# A Nanobody on a Clostridium DUF2922 Domain: Reading the Interface Residue by Residue

## The surface being covered

Our target was a DUF2922 domain-containing protein from Clostridium, and the sequence shown may be one domain of it. The face we looked at is largely greasy. A helix supplied Ile33, Val36, Leu39 and Ile40, the strands supplied Leu5, Met7, Met19 and Val21, and a loop added Ile45 and Phe46. Charged residues sat among them: Lys22, Lys25 and Lys43 were positive, Glu47 and Asp52 negative.

Target sequence: MAKDLVMTFINTKGSKSNMTVKNVKDNLTTEQISNVMDLIVGKNIFETKQGDFISKSGAVLVETTKTKYNIEN

The binder was a nanobody, which meets its target mainly through three loops. I number it straight along the chain.

Starting binder: QVQLVESGGGLVQSGDSLRLSCTASGRISGIVLMGWYRQAPGKRRELVADITKRGRIDYADSVKGRFTISRDNTKDTVYLQMNSLKPEDTAVYYCNALDILEMGLYWGKGTQVTVSS

A model of the two together, with the target as the first chain:
């Protein structure tokens, strides 16, 4: 089971940029995510083709489940 | 889980230099920022310097020109070169790291720096 966090930021060109962190820990809170997004913006941790992130816009947790079926010949 | 280990603290005289180091170990792939904070008795913990994975650096105004943060790209180690030390630099110095897999900050146990006049 994979849990990926998709964070959305506004860049210097006024458009939205997504940043995906794969395999995040369980039980993340809105406060934890929001505080880290503030640090990402405030410290200019990441670059994009559309410029630096200037504000946070949202976050979505994406959970993927795979079911294996054993298919025999 | 990230572990941070500091070293290099000590007792020195005003005008002396010290070099602190902080090595990250364990599950370190999520670390995107490392740095140093300090806390003097009776004061709040304050940023001294930090450095991003891509090399962007920020310094507190009180240490600019005297302290230099650096990173060893072949090790998960950051250094703080502290020159021209003053008694007001006396504090416990803490290494910290931002880990985006854990969405949180990690802290070392701290190392004491004491600067006598």
């Amino acid at each position: 089971m994979a849990k990926d966090l998709v964070m959305t930021f506004i860049n210097t060109k006024g458009s939205k940029s997504n940043m995906t962190v794969k395999n995040v820990k369980d039980n993340l809170t809105t406060e934890q995510i929001s505080n880290v997004m503030d640090l990402i913006v405030g410290k200019n941790i990441f670059e994009t083709k559309q410029g630096d992130f200037i504000s946070k816009s949202g976050a979505v947790l994406v959970e993927t489940t795979k079911t294996k079926y054993n298919i025999e010949n | 889980q990230v572990q941070l280990v500091e070293s290099g603290g000590g007792l020195v005289q005003s005008g002396d230099s010290l070099r602190l180091s902080c090595t990250a170990s364990g599950r370190i792939s999520g670390i995107v920022l490392m740095g140093w904070y300090r806390q003097a008795p009776g004061k709040r913990r304050e940023l001294v310097a930090d450095i991003t994975k891509r090399g962007r650096i920020d310094y507190a105004d009180s240490v600019k020109g005297r302290f230099t943060i650096s990173r060893d790209n072949t090790k998960d180690t950051v250094y703080l070169q502290m020159n021209s030390l003053k008694p007001e630099d006396t504090a416990v110095y803490y290494c910290n790291a931002l880990d985006i897999l854990e969405m949180g900050l990690y802290w070392g146990k701290g190392t004491q720096v004491t600067v006598s006049s």

Everything here, structures and outcomes alike, was computed, and no experiment has yet checked it. Each variant was built on the best design so far, and its changes were carried forward only if it ranked higher.

## Loops two and three against the greasy face

The first variant put leucine in place of Arg54 in the second loop, and lysine in place of Leu98 and valine in place of Leu101 in the third. Arg54 had formed a salt bridge with the target's Glu47, Leu98 had packed on Val36 and Leu39, and Leu101 had shared a backbone-to-backbone hydrogen bond with Lys25. Per the model, this trio probably impaired recognition of the target, so it was dropped. Leu54 now packed on Phe46 and Glu47 without the salt bridge, Lys98 kept only Leu39, and Val101 kept its backbone bond and added Val21. One likely cost was a charged lysine facing greasy residues, though three changes came together.

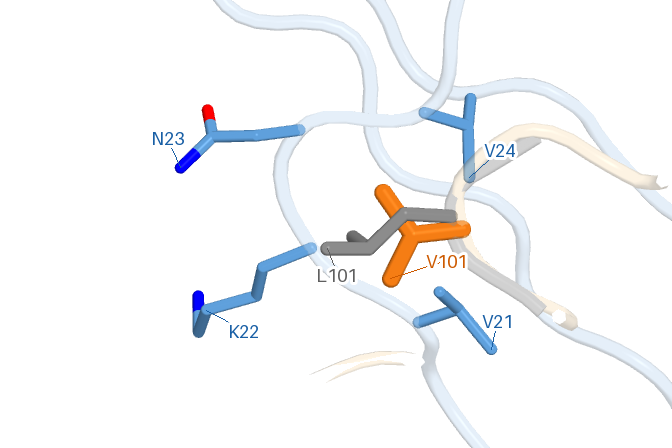
Close-up of valine in place of the binder's Leu101, with the old side chain gray, the new one orange and the target's Val21, Lys22, Asn23 and Val24 blue. Throughout, dashed lines are the polar contacts of just the one model drawn; the text counts only contacts that most of the models share.

Next, tryptophan in place of Ile100 and tyrosine in place of Leu101, both in the third loop. Ile100 had packed on the target's Val21, and Leu101 still had its backbone bond to Lys25. Benchmarked against the best design so far, this variant ranked lower for predicted binding and was set aside. Yet Trp100 reached Met7, Met19, Val21, Ile40 and Phe46, while Tyr101 packed on Val21 and the backbone bond was lost. The longer contact list doesn't explain the result; perhaps the bulk fitted poorly.

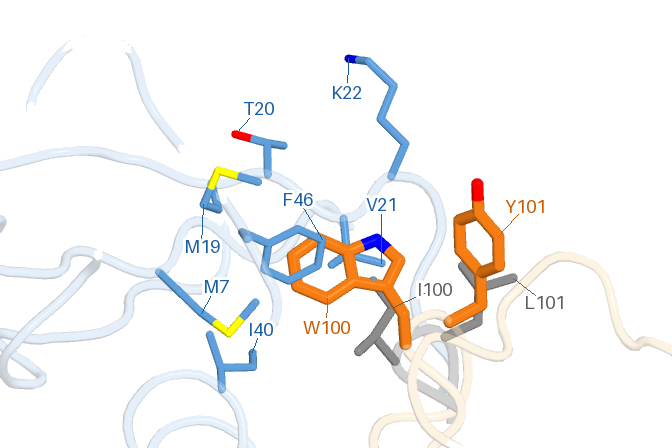
Close-up of tryptophan in place of the binder's Ile100 and tyrosine in place of Leu101, with the target's Met7, Met19, Thr20, Val21, Lys22, Ile40 and Phe46.

We then moved to the second loop, with serine in place of Arg56 and isoleucine in place of Asp58. Arg56 had packed on the target's Asn44, and Asp58 had formed a salt bridge with Lys43. The binder with these changes was predicted to underperform the best design so far by a wide margin, and it went no further. Ser56 made only slight contact with Ile45 and Glu47, and Ile58 packed on Ile45. Losing a negative charge opposite Lys43 probably hurt, although Arg56 had changed too.

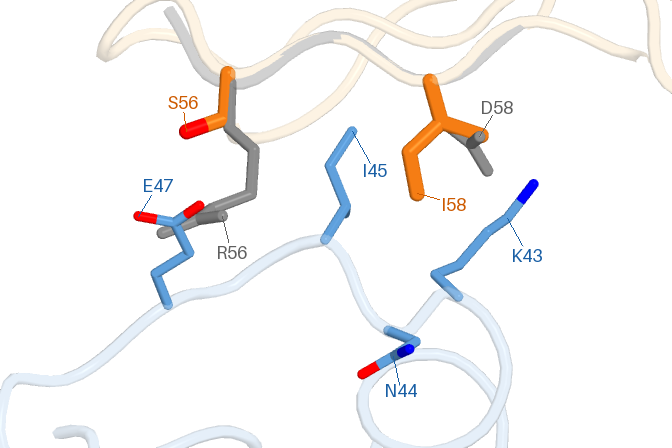
Close-up of serine in place of the binder's Arg56 and isoleucine in place of Asp58, the old binder laid onto the new pose, with the target's Lys43, Asn44, Ile45 and Glu47.

A gentler pair followed: serine in place of Thr52 in the second loop, and asparagine in place of Gly104 in the third. Thr52 had packed on the target's Ile45, and Gly104 had only brushed Val36. Compared with the best design so far, the pair produced equivalent predicted binding, so the original residues stayed. Ser52 touched Ile45 only lightly, and Asn104 still grazed Val36. Asp58 lost its salt bridge with Lys43 in this pose, yet the ranking held. Serine is small and polar like threonine, which may be why so little changed.

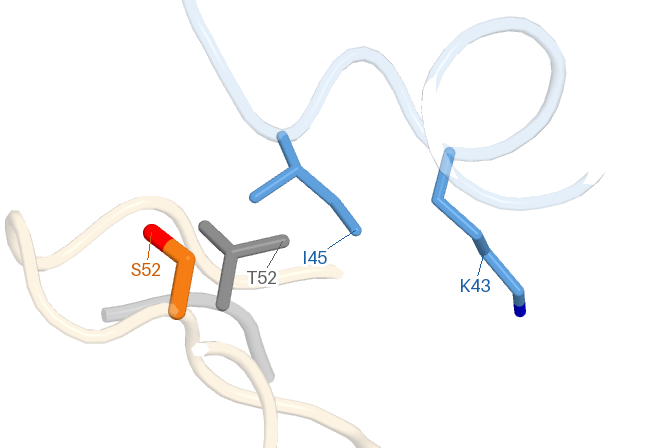
Close-up of serine in place of the binder's Thr52, with the target's Lys43 and Ile45.

## All three loops, and how they share the surface

This variant combined valine in place of Arg54, methionine in place of Leu98 and asparagine in place of Ile100. The old residues were the partner of the target's Glu47, the side chain on Val36 and Leu39, and the one on Val21. The prediction: a binder likely much looser than the best design so far, which therefore stood. The model could not settle on a trustworthy pose, so there are no new contacts to interpret. A polar asparagine where a greasy side chain had met Val21 is one plausible problem, but the three changes can't be separated.

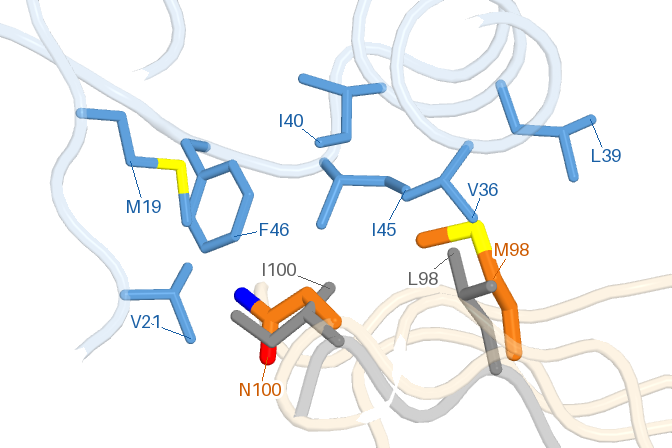
Close-up of methionine in place of the binder's Leu98 and asparagine in place of Ile100, with the target's Met19, Val21, Val36, Leu39, Ile40, Ile45 and Phe46.

Back in the second loop, tryptophan replaced Asp50 and phenylalanine replaced Thr52. Asp50 had both packed on the target's Lys43 and formed a salt bridge with it; Thr52 had rested on Ile45. Per the model, this pair probably impaired recognition of the target severely, and neither change was kept. Again no reliable pose emerged. Trading a negative charge for a large neutral ring near Lys43 likely contributed.

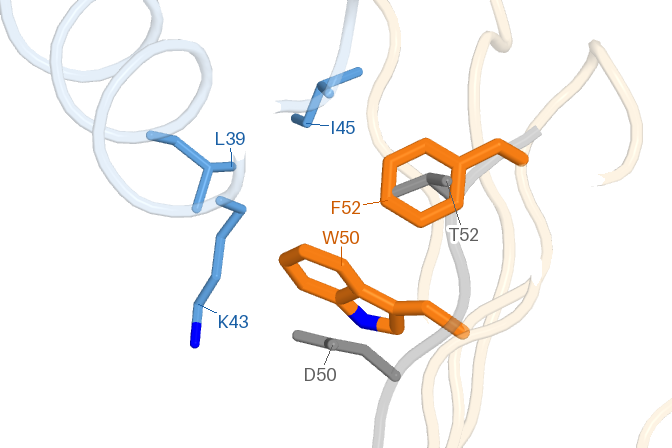
Close-up of tryptophan in place of the binder's Asp50 and phenylalanine in place of Thr52, with the target's Leu39, Lys43 and Ile45.

The next variant carried methionine in place of Leu33, in the first loop, and glutamate in place of Ile100, in the third. Leu33 had made only light contact with the target's Lys43 and Ile45, while Ile100 had packed on Val21. Benchmarked against the best design so far, it ranked far lower for predicted binding and was discarded. Its pose was too uncertain to read. A negative charge facing greasy Val21 is the likelier suspect, though Leu33 had changed as well.

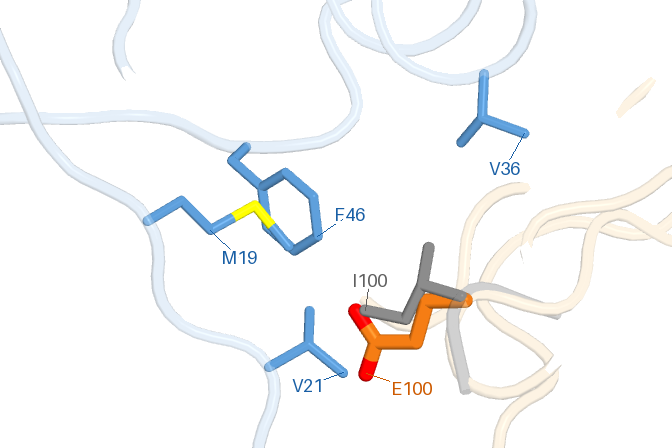
Close-up of glutamate in place of the binder's Ile100, with the target's Met19, Val21, Val36 and Phe46.

Then came isoleucine in place of Val32 in the first loop, leucine in place of Arg54 in the second, and valine in place of Ile100 in the third. Val32 had packed on the target's Ile45 and Phe46, Arg54 had paired with Glu47, and Ile100 had sat on Val21. The binder with all three was predicted to match the best design so far, which was left unchanged. Ile32 added Ile40 to its contacts, Val100 added Met19, and Leu54 had no steady partner. The extra greasy contact may have offset the lost salt bridge.

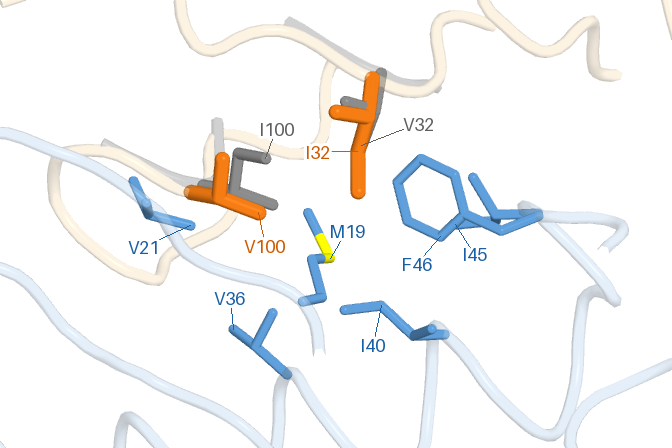
Close-up of valine in place of the binder's Ile100 and isoleucine in place of Val32, with the target's Met19, Val21, Val36, Ile40, Ile45 and Phe46.

Staying with the third loop, we had methionine in place of Leu98 and valine in place of Ile100. Leu98 had covered the target's Val36 and Leu39, and Ile100 had covered Val21. Compared with the best design so far, this pair produced looser predicted binding, and it was not adopted. Met98 kept both partners and gained Ile45, and Val100 kept Val21. The contacts don't account for the drop.

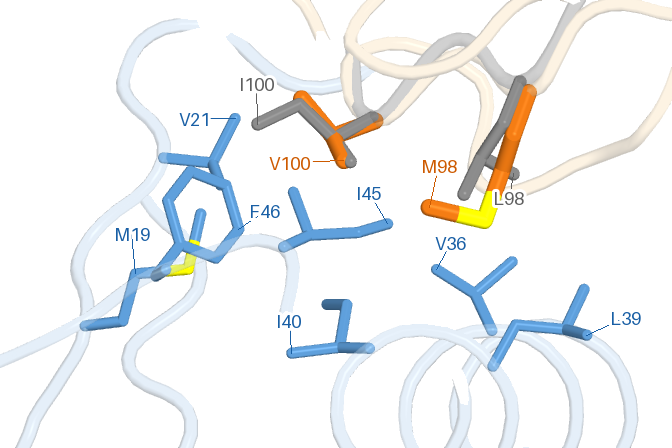
Close-up of methionine in place of the binder's Leu98 and valine in place of Ile100, with the target's Met19, Val21, Val36, Leu39, Ile40, Ile45 and Phe46.

## Charges around the target's Lys43

Here glutamine replaced Asp50, tyrosine replaced Asp58 and phenylalanine replaced Gly104. Both aspartates had formed salt bridges with the target's Lys43, and Gly104 had just brushed Val36. The prediction was a binder likely looser than the best design so far, so the aspartates and the glycine remained. Gln50 touched Lys43 and Ile45 weakly, Tyr58 found no steady partner, and Phe104 contributed little more than glycine had. Arg56 gained a side-chain hydrogen bond to the backbone of Phe46, evidently not enough to compensate. Removing two negative charges near a lysine is a reasonable explanation.

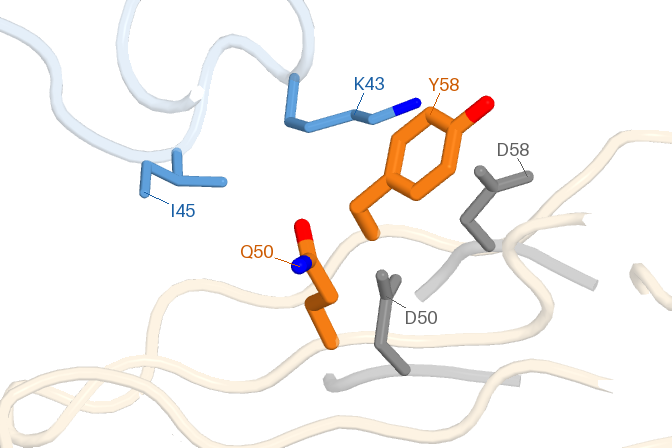
Close-up of glutamine in place of the binder's Asp50 and tyrosine in place of Asp58, with the target's Lys43 and Ile45.

Another second-loop variant had tryptophan in place of Arg56 and leucine in place of Asp58. Arg56 had packed on the target's Asn44, and Asp58 had its salt bridge with Lys43. Per the model, this probably impaired recognition of the target badly, and the pair was rejected. Trp56 packed on Glu47 and Leu58 on Ile45, while Val32 lost Ile45 and Leu98 lost Leu39. The missing charge at position 58 again looks costly, but it wasn't tested alone.

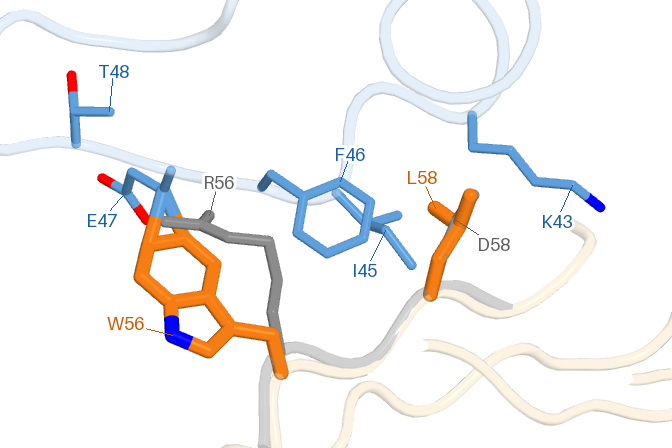
Close-up of tryptophan in place of the binder's Arg56 and leucine in place of Asp58, the old binder laid onto the new pose, with the target's Lys43, Ile45, Phe46, Glu47 and Thr48.

The next set was aspartate in place of Arg56, aspartate in place of Ile100 and phenylalanine in place of Leu101. The originals had met the target's Asn44, Val21 and, through the backbone, Lys25. Benchmarked against the best design so far, the variant ranked far lower for predicted binding and was abandoned. No dependable pose came out of it. A charged aspartate at position 100, opposite greasy Val21, was probably unfavorable.

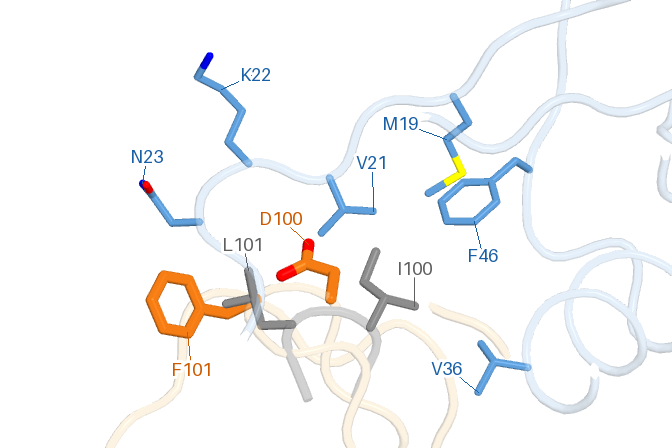
Close-up of phenylalanine in place of the binder's Leu101 and aspartate in place of Ile100, the variant laid onto the earlier design's pose, with the target's Met19, Val21, Lys22, Asn23, Val36 and Phe46.

## From the greasy pocket to the target's exposed backbone

Threonine now replaced both Met34 in the first loop and Ile57 in the second, and glutamine replaced Met103 in the third. Neither Met34 nor Ile57 had steady contact with the target, but Met103 had packed on Leu5, Leu28, Ile33 and Val36. The binder with these changes was predicted to underperform the best design so far, and Met103 stayed along with the others. Gln103 kept every partner except Ile33. A polar side chain among so many greasy ones is a likely drawback.

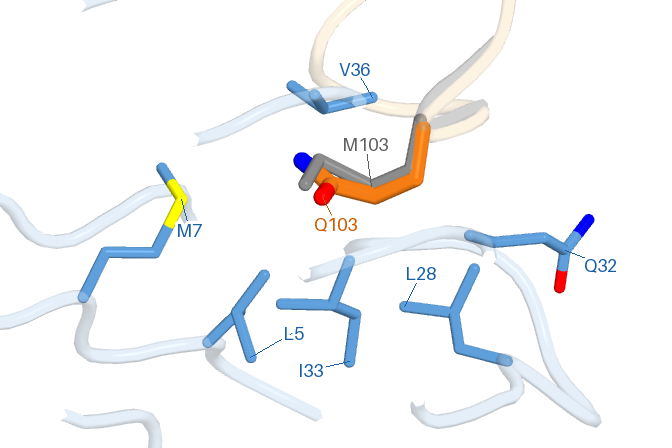
Close-up of glutamine in place of the binder's Met103, with the target's Leu5, Met7, Leu28, Gln32, Ile33 and Val36.

We then looked at valine in place of Thr52 and phenylalanine in place of Ile100. Thr52 had packed on the target's Ile45, and Ile100 on Val21. Compared with the best design so far, the two produced much looser predicted binding, so both were left out. Val52 still packed on Ile45, and Phe100 touched Met7, Val21, Ile40 and Phe46. Contact was plentiful, so the contacts don't explain the fall; the larger ring may have been hard to accommodate.

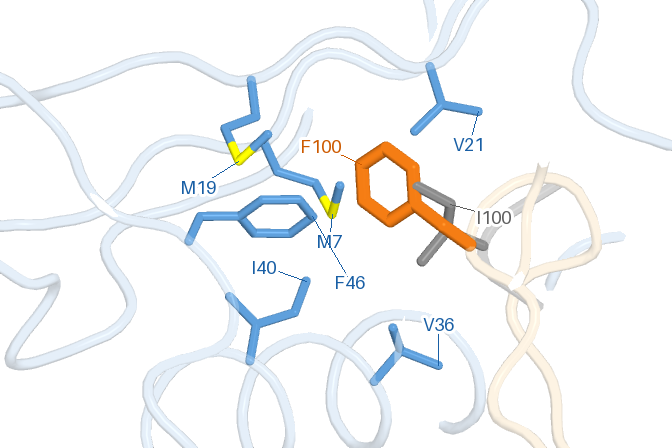
Close-up of phenylalanine in place of the binder's Ile100, with the target's Met7, Met19, Val21, Val36, Ile40 and Phe46.

Asparagine in place of Thr52 came next, with isoleucine in place of its neighbor Lys53. Thr52 had rested on the target's Ile45, while Lys53 had no steady contact. The prediction was a binder likely tighter than the best design so far, and both changes were carried forward. The Asn52 side chain hydrogen-bonded to the backbone of Lys43 and Asn44, and Ile53 packed on Ile45. Arg54 also gained a salt bridge with Asp52 of the target. New polar bonds plus greasy contact plausibly helped, with the credit shared.

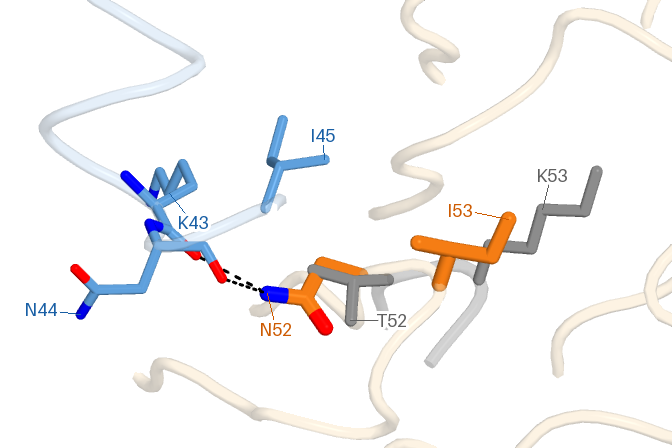
Close-up of asparagine in place of the binder's Thr52 and isoleucine in place of Lys53, with the target's Lys43, Asn44 and Ile45.

On that new background, glutamine replaced Leu101 and arginine replaced Glu102, both in the third loop. Leu101 had been touching the target's Val21, Lys22, Val24 and Lys25 only lightly, and Glu102 had offered a hydrogen bond from its own backbone to Lys25. Per the model, the pair probably enhanced recognition of the target, and it was kept. The Gln101 side chain hydrogen-bonded to the backbone of Lys22 and Asn23, while Arg102 made slight contact with Lys25 and Leu28. A polar side chain that can bond to exposed backbone probably suited this stretch better than leucine.

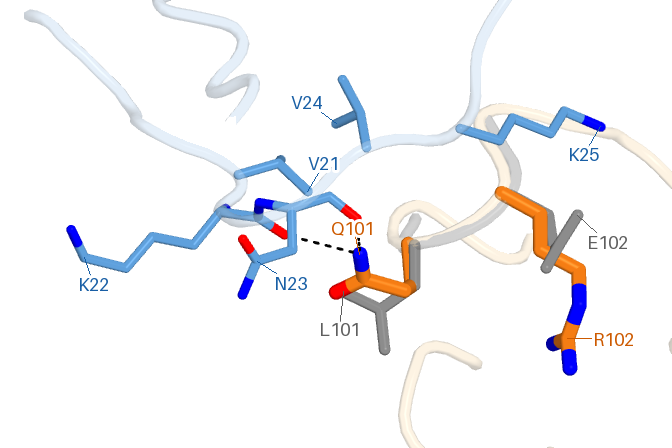
Close-up of glutamine in place of the binder's Leu101 and arginine in place of Glu102, with the target's Val21, Lys22, Asn23, Val24 and Lys25.

The following variant had threonine in place of Met34, leucine in place of Ile100 and arginine in place of Leu105. Met34 had no steady contact with the target, Ile100 had packed on Phe46, and Leu105 on Leu39. Benchmarked against the best design so far, it ranked higher for predicted binding, and all three changes were carried forward. Leu100 packed on both Val21 and Phe46, whereas Arg105 barely reached Leu39 and Thr34 remained without a partner. The broader greasy contact of Leu100 may have helped, but its share can't be isolated.

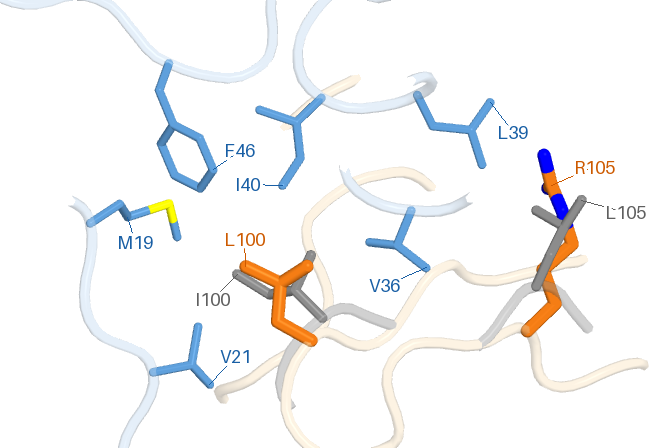
Close-up of leucine in place of the binder's Ile100 and arginine in place of Leu105, with the target's Met19, Val21, Val36, Leu39, Ile40 and Phe46.

Finally, methionine replaced Asn52 and glutamine replaced Leu100. Asn52 had been bonding to the target's backbone at Lys43 and Asn44, and Leu100 had covered Val21 and Phe46. The binder with this pair was predicted to underperform the best design so far by a large margin, so neither change was accepted. Met52 packed on Lys43 and Ile45 but lost the hydrogen bonds, and Gln100 kept Val21 but lost Phe46. Swapping a polar side chain for a greasy one, and a greasy one for a polar one, probably suited neither spot.

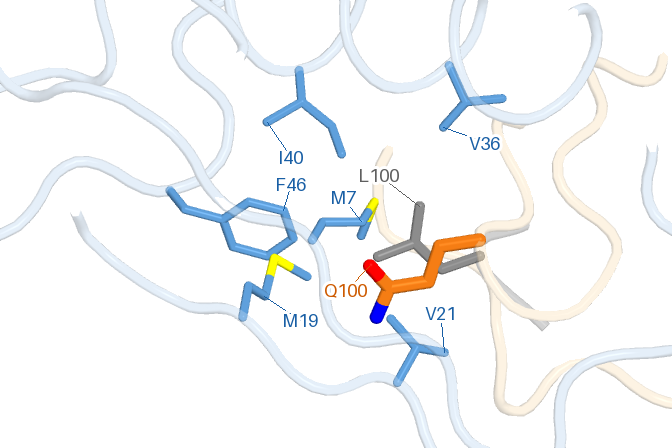
Close-up of glutamine in place of the binder's Leu100, with the target's Met7, Met19, Val21, Val36, Ile40 and Phe46.

The overall best was therefore the variant with Thr34, Leu100 and Arg105, built on Asn52, Ile53, Gln101 and Arg102. It was predicted to bind far better than the starting design.

Final binder: QVQLVESGGGLVQSGDSLRLSCTASGRISGIVLTGWYRQAPGKRRELVADINIRGRIDYADSVKGRFTISRDNTKDTVYLQMNSLKPEDTAVYYCNALDLQRMGRYWGKGTQVTVSS

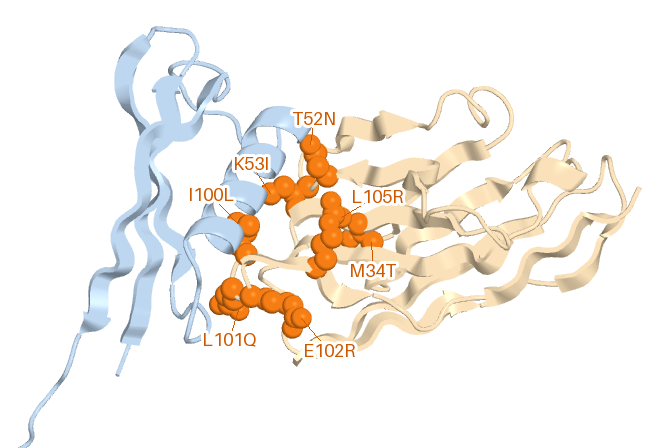
The whole final complex, with the target pale blue, the binder pale orange and the side chains that differ from the start shown as orange spheres.

## What this target wants from a binder

The predictions favor negative charge facing the target's Lys43. Asp50 and Asp58 supplied it, and every variant that replaced either one ranked lower, always alongside other changes. Next to them, position 52 favored a small polar side chain: asparagine, which could bond to the target's backbone, did best, serine held even, and valine, phenylalanine and methionine came in sets that fell far behind. Ile53 added greasy contact with Ile45 and Phe46. Arg54 paired with Glu47 and Asp52, though one set with leucine there held even, so its charge looks useful rather than essential.

In the third loop, position 100 favored a mid-sized greasy side chain, leucine or isoleucine. Valine gave mixed results, and the sets with large rings, polar side chains or negative charges there all ranked lower. Leu98 and Met103 are best left greasy and unchanged on present evidence. Position 101 favored glutamine, bonding to the backbone near Lys22, over valine or the aromatic residues tried.

What to avoid, then, is charge or polarity against the greasy patch, loss of the aspartates near Lys43, and the assumption that more contact means better binding. Most changes traveled in company, so these are leanings for the next design, not settled rules.